Client: The target is a nuclear transport factor 2 family protein from Pseudomonas aeruginosa: MMAHRHSLPRMLLAFGLLALASMTCARASEATTLVDRYVAAWNNHDAQAAARLLDERFSYFNSSVGERAGKQSIVSVIQSLLTLMPDLHLRLVAPALESGDTLAFEWEFSGTAIQDRKRRPVRLRGASFMRIEAGKLLHLSDYYNAQSMREQLAP

The starting nanobody is: QVQLQESGGGLVQAGGSLRLSCAASGNIFRFNSMGWYRQAPGKEREFVAGIAWIGLTKYADSVKGRFTISRDNAKNTVYLQMNSLKPEDTAVYYCAVSNKGGLTFSESDAYWGQGTQVTVSS

The predicted pose of the binder on its target:
């Protein structure tokens, strides 16, 4: 059977495989880019930048609440925490792990809570799971020690 | 659409303690603030204590050091531990839950309980 007389098609197949690998890398880059933009929104103190990343069906979980809520929740969370901690900072501990449309990453959250002119340092580790669909954030779950956060905010 | 169930009021001697509870149910914005207000006869309702979803607390000066607010977010329940009670603490105590997000309290944007009587005798 003459399956291999096409040296040109074999070169095209090799180029096609390379292009496919490049597109696969681009998708991983795209997902990592969304994580980086999300972290940047927190660090630029820009809740609206975070809102622009969200799908209309966005669903949010936070350890302090324990139940999922809609996209308005993340804007409210960012804005309220910025009011409490004008110096808040979010840092990835290591690059995000990717599996299909799901990303997982560890982070460190820090800032100085200001209430009644008192200053309380806040520092905690956590992890997040993201699901991405069509270049938007569809799900976010923020896991951290909620008791530790409460104890650090106690007078 | 939001219902608040208060409990724990009653009669207690000065120096005693009471623990108030308030469970919120219904269509609640989950990133809320919960708190307690009180109203004595002939007086305006006043803020007592509040706690935000993340655990940030605020107290009226008159109760600092004596009252402790806490919450269970899984149950949407807020608690007020009242120690070293004084006759001046006698009032109807109202639970309030914000109907919008944030870490602050606004009476105009809250759901209210029916109130529970606390009476402190000398």
């Amino acid at each position: 059977m003459m399956a291999h007389r096409h040296s040109l098609p074999r070169m095209l197949l090799a180029f096609g495989l390379l292009a496919l690998a490049s597109m696969t890398c681009a998708r991983a880059s795209e997902a990592t880019t969304l994580v980086d933009r999300y972290v940047a929104a927190w660090n630029n103190h820009d809740a609206q930048a975070a809102a622009r990343l969200l799908d209309e069906r966005f669903s949010y979980f936070n350890s302090s609440v324990g139940e999922r809520a809609g996209k308005q929740s993340i804007v409210s969370v960012i804005q309220s925490l910025l009011t409490l901690m004008p110096d808040l900072h979010l840092r990835l501990v290591a690059p995000a792990l990717e599996s299909g449309d799901t990303l997982a990453f560890e982070w460190e959250f820090s800032g100085t809570a200001i209430q009644d002119r008192k200053r309380r340092p806040v520092r905690l580790r956590g992890a997040s799971f993201m699901r991405i669909e069509a270049g938007k954030l569809l799900h976010l779950s923020d896991y951290y020690n909620a008791q530790s956060m409460r104890e650090q905010l106690a007078p | 659409q939001v219902q608040l169930q208060e409990s724990g009021g009653g009669l207690v001697q000065a120096g005693g303690s009471l623990r108030l509870s308030c469970a919120a149910s219904g269509n609640i914005f989950r990133f809320n603030s919960m708190g307690w207000y009180r109203q004595a006869p002939g007086k305006e309702r006043e803020f007592v204590a509040g706690i935000a979803w993340i655990g940030l607390t605020k107290y009226a000066d008159s109760v600092k050091g004596r009252f402790t607010i806490s919450r269970d977010n899984a149950k949407n329940t807020v608690y007020l531990q009242m120690n070293s009670l004084k006759p001046e603490d006698t009032a109807v105590y109202y639970c309030a839950v914000s109907n919008k997000g944030g870490l602050t309290f606004s009476e105009s944007d809250a759901y209210w309980g029916q109130g529970t009587q606390v009476t402190v005798s000398s």

Consultant: All the structures and binding outcomes here are computed predictions, not laboratory measurements.

Client: Numbering each chain sequentially, what does Phe31Tyr in the binder's CDR1 do?

Consultant: Computed binding goes up, making this the working design. The ring keeps its contacts with target Tyr60, Asn62, Val65, Ser73 and Val77, and adds Ala69. Tyrosine also hydrogen-bonds to the backbone of target Asn62 and Glu67, so its hydroxyl probably explains the gain.

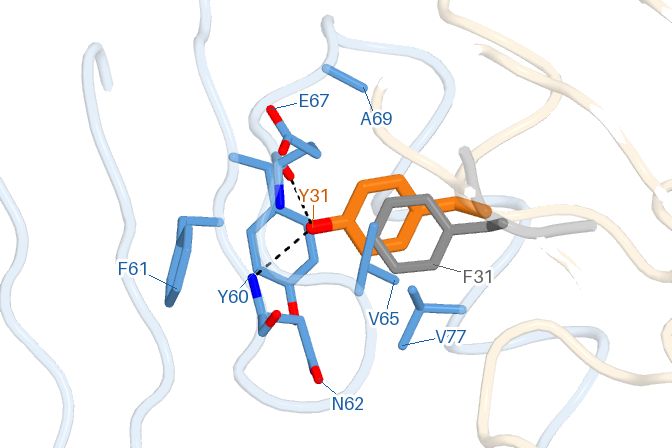
Phe31Tyr near target Tyr60, Asn62 and Glu67, with the old side chain gray, the new one orange and target residues blue. These views use one predicted model apiece and draw its polar contacts as dashes; the text follows the consensus of the predictions, so the two can differ.

Client: What about Tyr31Gly, with Leu56Ile in CDR2 and Ser98Gly in CDR3?

Consultant: Predicted affinity is higher, and all three carry forward. The binder repositions: Gly31's backbone hydrogen-bonds to target Ser76, while binder Trp53 covers much of the tyrosine's former patch. Ile56 keeps target Leu84 and Leu153 and trades Gln115 for Ser80 and Leu81, a largely hydrophobic setting that suits it. Position 98 has no lasting contact either way. No single change can take the credit.

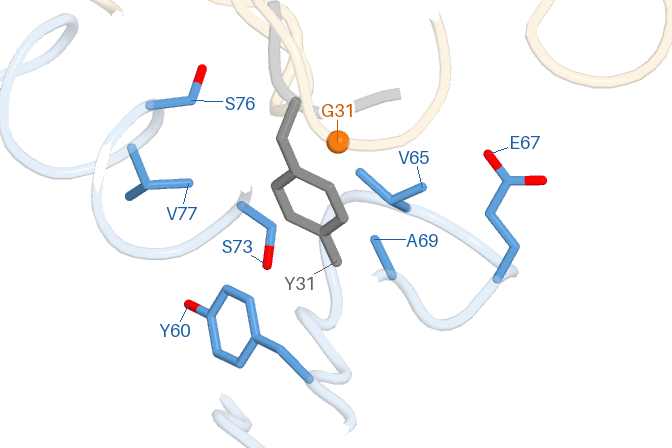
Tyr31Gly beside target Tyr60, Ser73, Ser76 and Val77.

Client: How do Asn99Asp and Gly102Arg in CDR3 fare?

Consultant: Predicted binding is much weaker. Position 99 loses its backbone hydrogen bond to target Gln72. Arg102 lies against target Gln79 and gives up glycine's backbone bond to Ser80, which also loses its bond from binder Ser33. Arginine may be too bulky this close to the target helix.

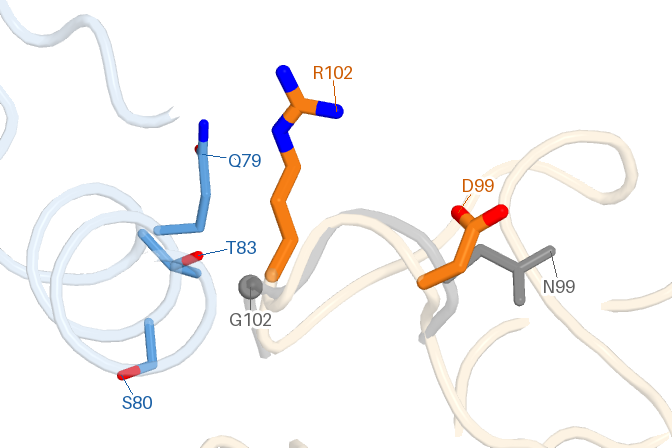
Gly102Arg and Asn99Asp, with target Gln79, Ser80 and Thr83.

Client: And Gly31Phe with Trp53Phe in CDR2?

Consultant: That candidate is a far poorer predicted binder. Trp53 covered target Tyr60, Val65, Ala69, Ser73 and Val77; with the binder displaced, the smaller Phe53 reaches only Ser64. Phe31 loses the bond to target Ser76 and finds no stable partner, so neither ring fills the vacated patch.

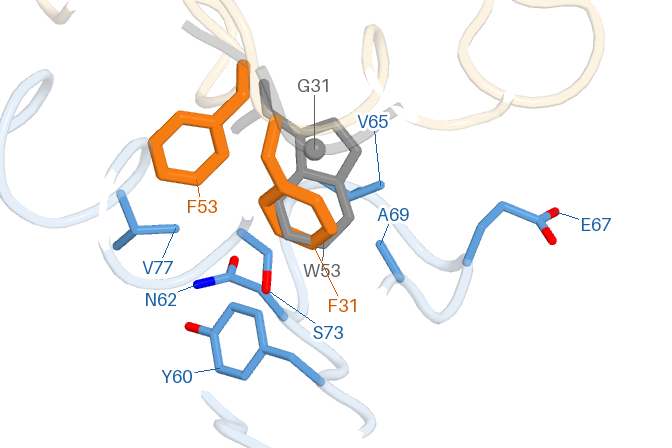
Trp53Phe and Gly31Phe, with target Tyr60, Val65, Ser73 and Val77.

Client: What happens with Ser33Leu in CDR1, plus Ile56Phe and Gly102Ala?

Consultant: Computed binding goes down sharply. Leu33 loses serine's hydrogen bonds to target Ser76 and Ser80. Ala102 loses its backbone bond to Ser80, though binder Gly101 picks one up. Phe56 stays among the target's leucines and adds Met149. The disrupted polar network is a plausible cause, but the changes are not separated.

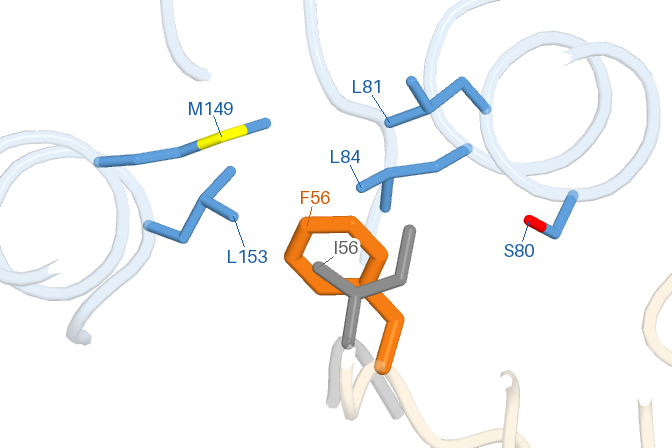
Ile56Phe among target Leu81, Leu84, Met149 and Leu153.

Client: Suppose CDR3 takes Lys100Pro and Gly101Phe?

Consultant: The pair is predicted to be strongly deleterious, and the binder cannot be placed reliably. Both original residues only grazed the target near Gln79, so lost contacts explain little. A rigid proline beside a bulky ring may prevent the loop from taking its shape.

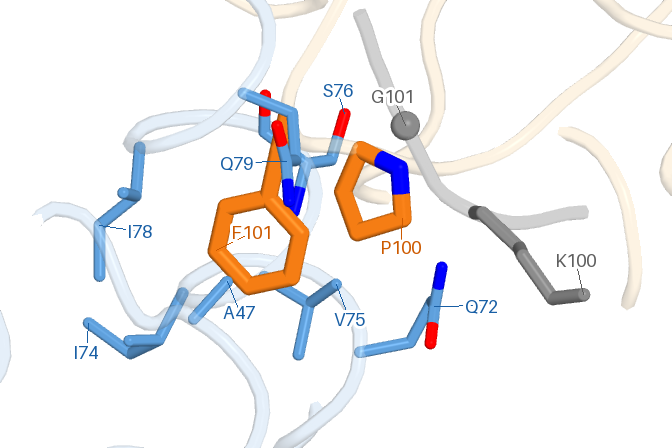
Gly101Phe and Lys100Pro laid onto the earlier pose, near target Gln72, Val75 and Gln79.

Client: What about Gly101Gln and Leu103Ile in that loop?

Consultant: Predicted affinity is lower. Gln101 just brushes target Gln79. Leu103 rested against target Ser80, Thr83 and Leu84, with a backbone hydrogen bond to Thr83; isoleucine keeps only the packing against Thr83. Branching nearer the backbone may fit less well, though the glutamine could contribute.

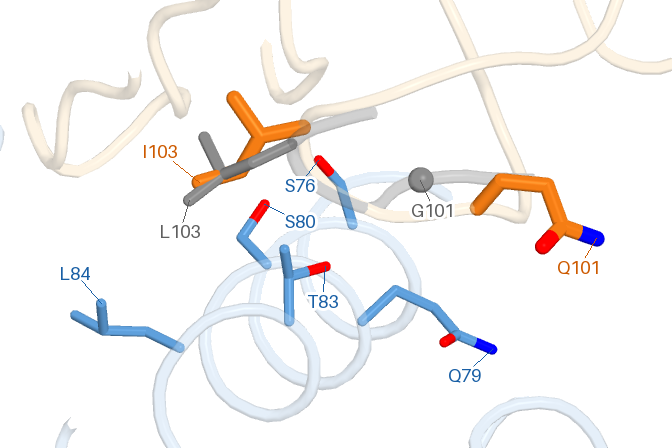
Leu103Ile and Gly101Gln beside target Gln79, Thr83 and Leu84.

Client: And Gly102Thr alone?

Consultant: Computed binding drops steeply. Thr102 skims target Gln79 and loses the backbone bond to Ser80, while binder Ser33 loses hydrogen bonds to Ser76 and Ser80. Even a modest side chain seems to disturb the close approach that glycine allows.

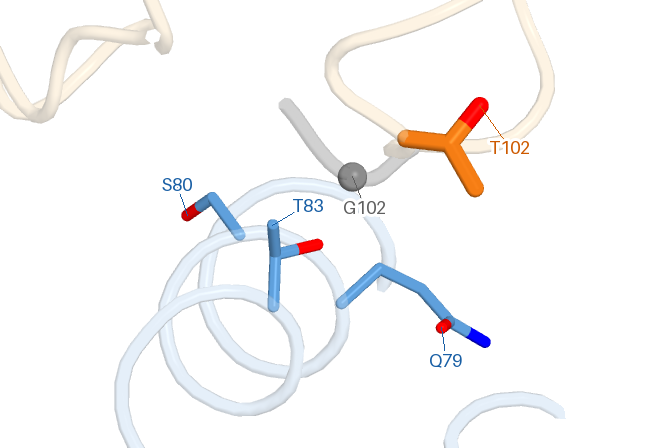
Gly102Thr next to target Gln79, Ser80 and Thr83.

Client: How does Gly31Phe do with Ile56Leu?

Consultant: Predicted binding is far weaker. Restoring these starting residues moves the binder, and Phe31 returns to the patch around target Tyr60 and Val77. Binder residues 31 and 33 lose hydrogen bonds to Ser76. Leu56 keeps target Leu153 but exchanges Ser80, Leu81 and Leu84 for Gln115. The ring's packing apparently cannot repay those losses.

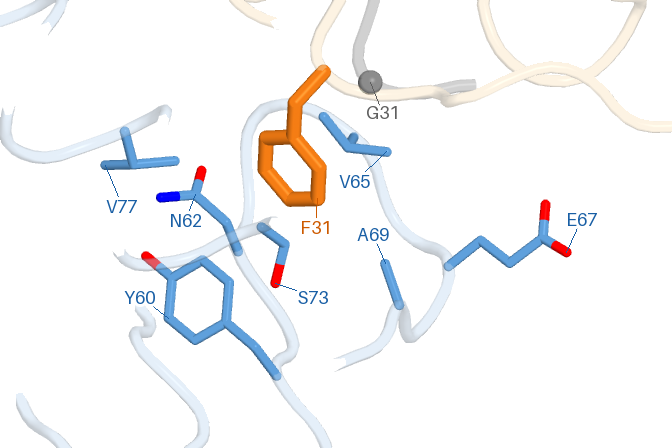
Gly31Phe near target Tyr60, Val65 and Val77, with the old binder laid onto the new pose.

Client: What of Gly31Asn and Asn32Ala in CDR1, with Leu103Ala?

Consultant: This is a much poorer predicted binder, with no trustworthy bound arrangement. Previously, Gly31 hydrogen-bonded to target Ser76, Asn32 to Gln72, and Leu103 lay against Thr83 and Leu84. Alanine offers neither asparagine's amide nor leucine's reach, so both loops may lose their footing together.

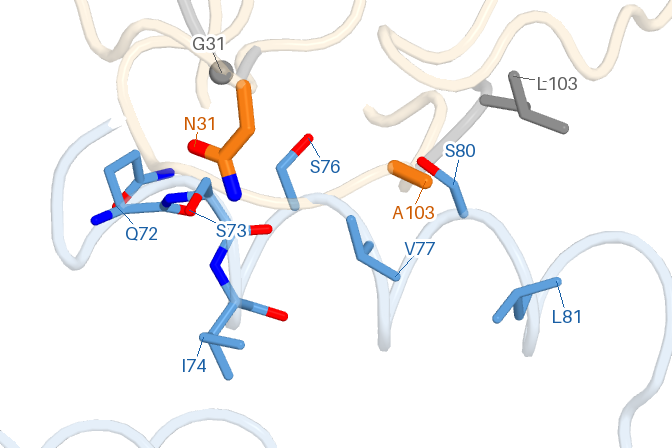
Leu103Ala and Gly31Asn laid onto the earlier pose, near target Ser76, Ser80 and Leu81.

Client: And Ser33Arg with Leu103Met?

Consultant: Predicted affinity is far lower. The binder docks differently, and Arg33 has no lasting contact where serine bonded to target Ser76 and Ser80. Met103 leaves target Thr83 and Leu84 for Val65 and Glu67. Arginine may not fit serine's small space, although its effect is not isolated.

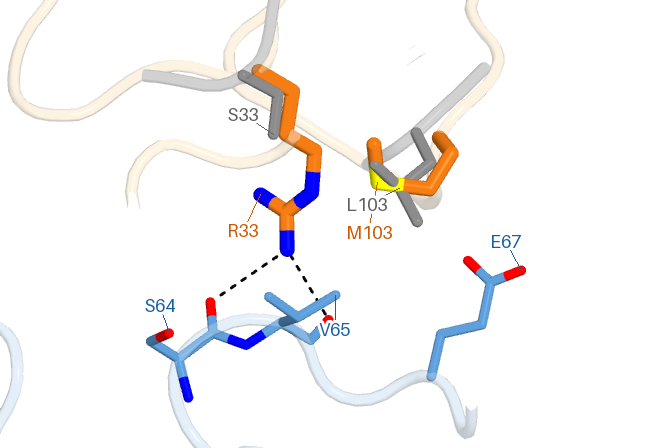
Leu103Met and Ser33Arg with target Ser64, Val65 and Glu67, the old binder laid onto the new pose.

Client: What does Asn32Thr do alongside Ile54Met in CDR2?

Consultant: Computed binding goes down a long way. The shorter Thr32 loses the hydrogen bond to target Gln72, and neighbouring Gly31 loses its bond to Ser76. Met54 keeps target Val77 and Leu81 but misses Asn62 and Met149, suggesting that shape matters here as well as hydrophobicity. Either change could be responsible.

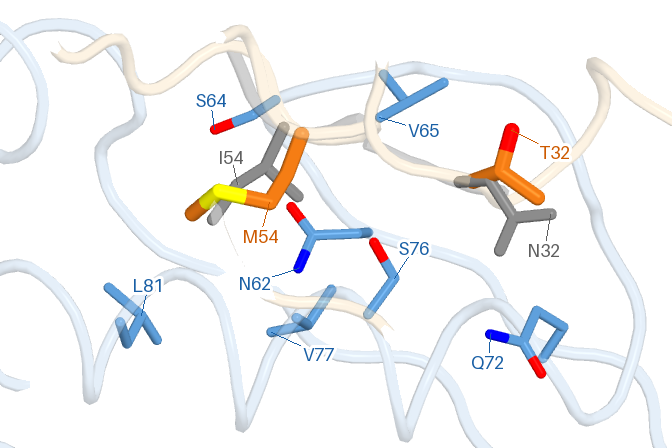
Ile54Met and Asn32Thr, with target Asn62, Gln72, Val77 and Leu81.

Client: How about Thr104Glu in CDR3?

Consultant: It is predicted to be about neutral, and the working design keeps threonine. Neither residue engages the target consistently, which probably explains why the added charge matters little.

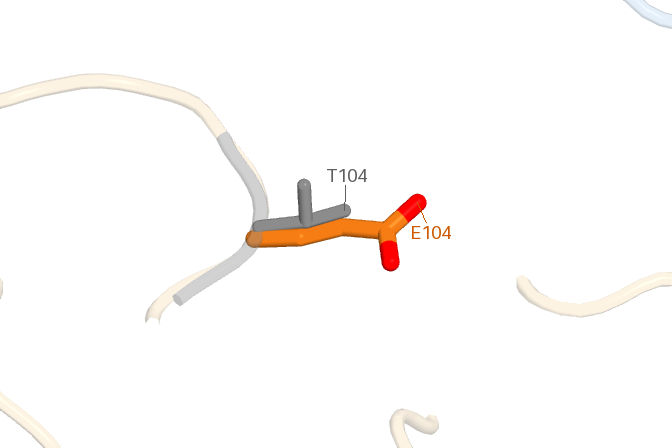
Thr104Glu, with no target residue close enough to draw.

Client: And Gly102Arg by itself?

Consultant: Predicted binding is much weaker, so arginine does harm even without Asn99Asp. It only grazes target Gln79 and loses the backbone bond to Ser80, while binder Ser33 loses bonds to Ser76 and Ser80. The resemblance to Gly102Thr points to a lack of room rather than to charge.

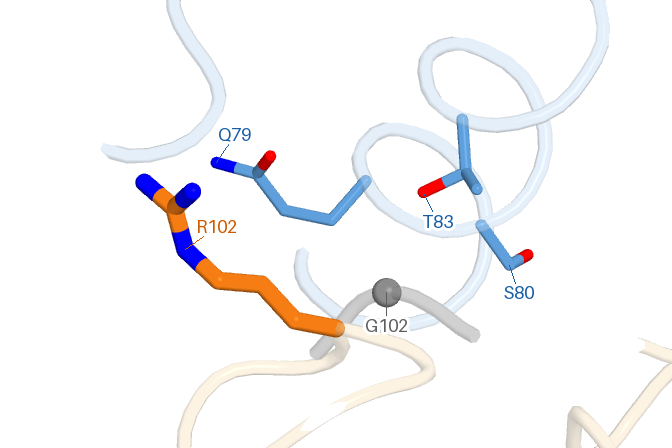
Gly102Arg beside target Gln79, Ser80 and Thr83.

Client: What about Lys58Leu in CDR2 with Asn99Leu?

Consultant: This candidate is a better predicted binder and becomes the working design. Lys58 lay against target Thr83 and Leu84, whereas leucine only brushes them and Gln115. Leu99 loses the backbone bond to target Gln72, but binder Arg30 gains one. The contacts do not clearly explain the improvement, or say which change supplies it.

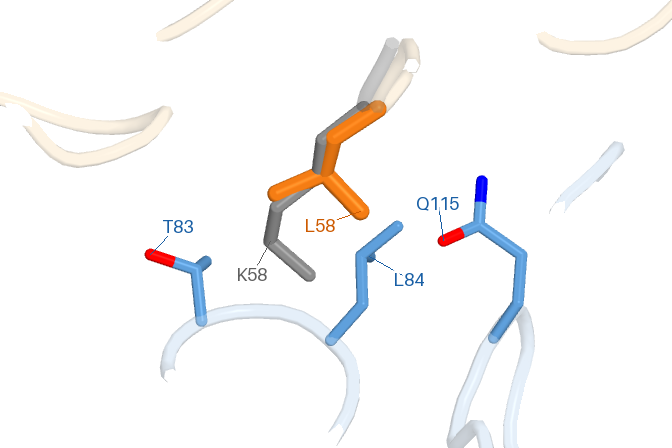
Lys58Leu near target Thr83, Leu84 and Gln115.

Client: How do Ser33Glu, Ile54Ala and Gly102Val fare together?

Consultant: They are predicted to be strongly deleterious, leaving the binder's placement uncertain. Ser33 and Gly102 both bonded to target Ser80, and larger residues probably crowd it. Alanine is also too short to replace Ile54's packing against target Val77, Leu81 and Met149.

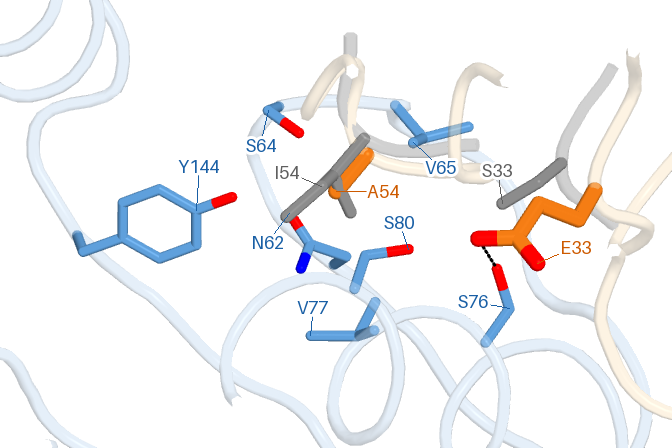
Ile54Ala and Ser33Glu, with target Asn62, Ser76, Val77 and Ser80.

Client: And Gly31Phe on its own?

Consultant: Computed binding goes down heavily. Phe31 swaps the backbone bond to target Ser76 for the patch around Tyr60 and Val77. The binder moves, and its Arg30 loses the salt bridge to target Glu67 and the bond to Gln72. A ring here served the starting arrangement, but now probably competes with binder Trp53 for the same surface.

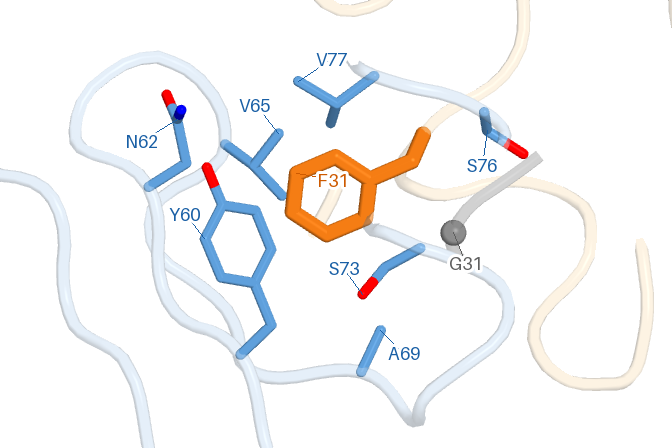
Gly31Phe among target Tyr60, Val65, Ser76 and Val77.

Client: Which design comes out best overall?

Consultant: The one carrying Phe31Gly, Leu56Ile, Lys58Leu, Ser98Gly and Asn99Leu. Its predicted binding is far stronger than the starting nanobody's, and its interface is modelled with confidence.

Its sequence is: QVQLQESGGGLVQAGGSLRLSCAASGNIFRGNSMGWYRQAPGKEREFVAGIAWIGITLYADSVKGRFTISRDNAKNTVYLQMNSLKPEDTAVYYCAVGLKGGLTFSESDAYWGQGTQVTVSS

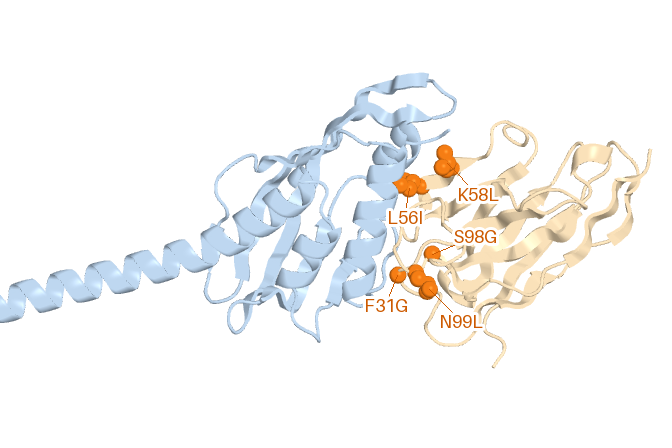
The final complex, with the target pale blue, the binder pale orange and side chains that differ from the start as orange spheres.

Client: So what does this target want from a binder?

Consultant: The predictions favor small residues against the helix bearing target Ser76 and Ser80, with hydrophobic packing alongside. Binder Gly31 and Gly102 offer backbone hydrogen bonds there, and Ser33 adds a small hydroxyl side chain.

For packing, they favor a large aromatic at binder position 53, with tryptophan covering target Tyr60, Val65 and Val77. Branched aliphatic residues do the rest: Ile54 against target Val77, Leu81 and Met149, Ile56 against Leu81, Leu84 and Leu153, and Leu103 against Thr83 and Leu84. Positively charged binder Arg30 and Lys64 pair with target Glu67 and Asp116.

The clearest things to avoid in this arrangement are a side chain at binder position 102 and phenylalanine at 31, each costly on its own in the predictions. Enlarging Ser33, altering the packing residues or stiffening CDR3 also looks unfavorable, though that evidence comes only from combined changes.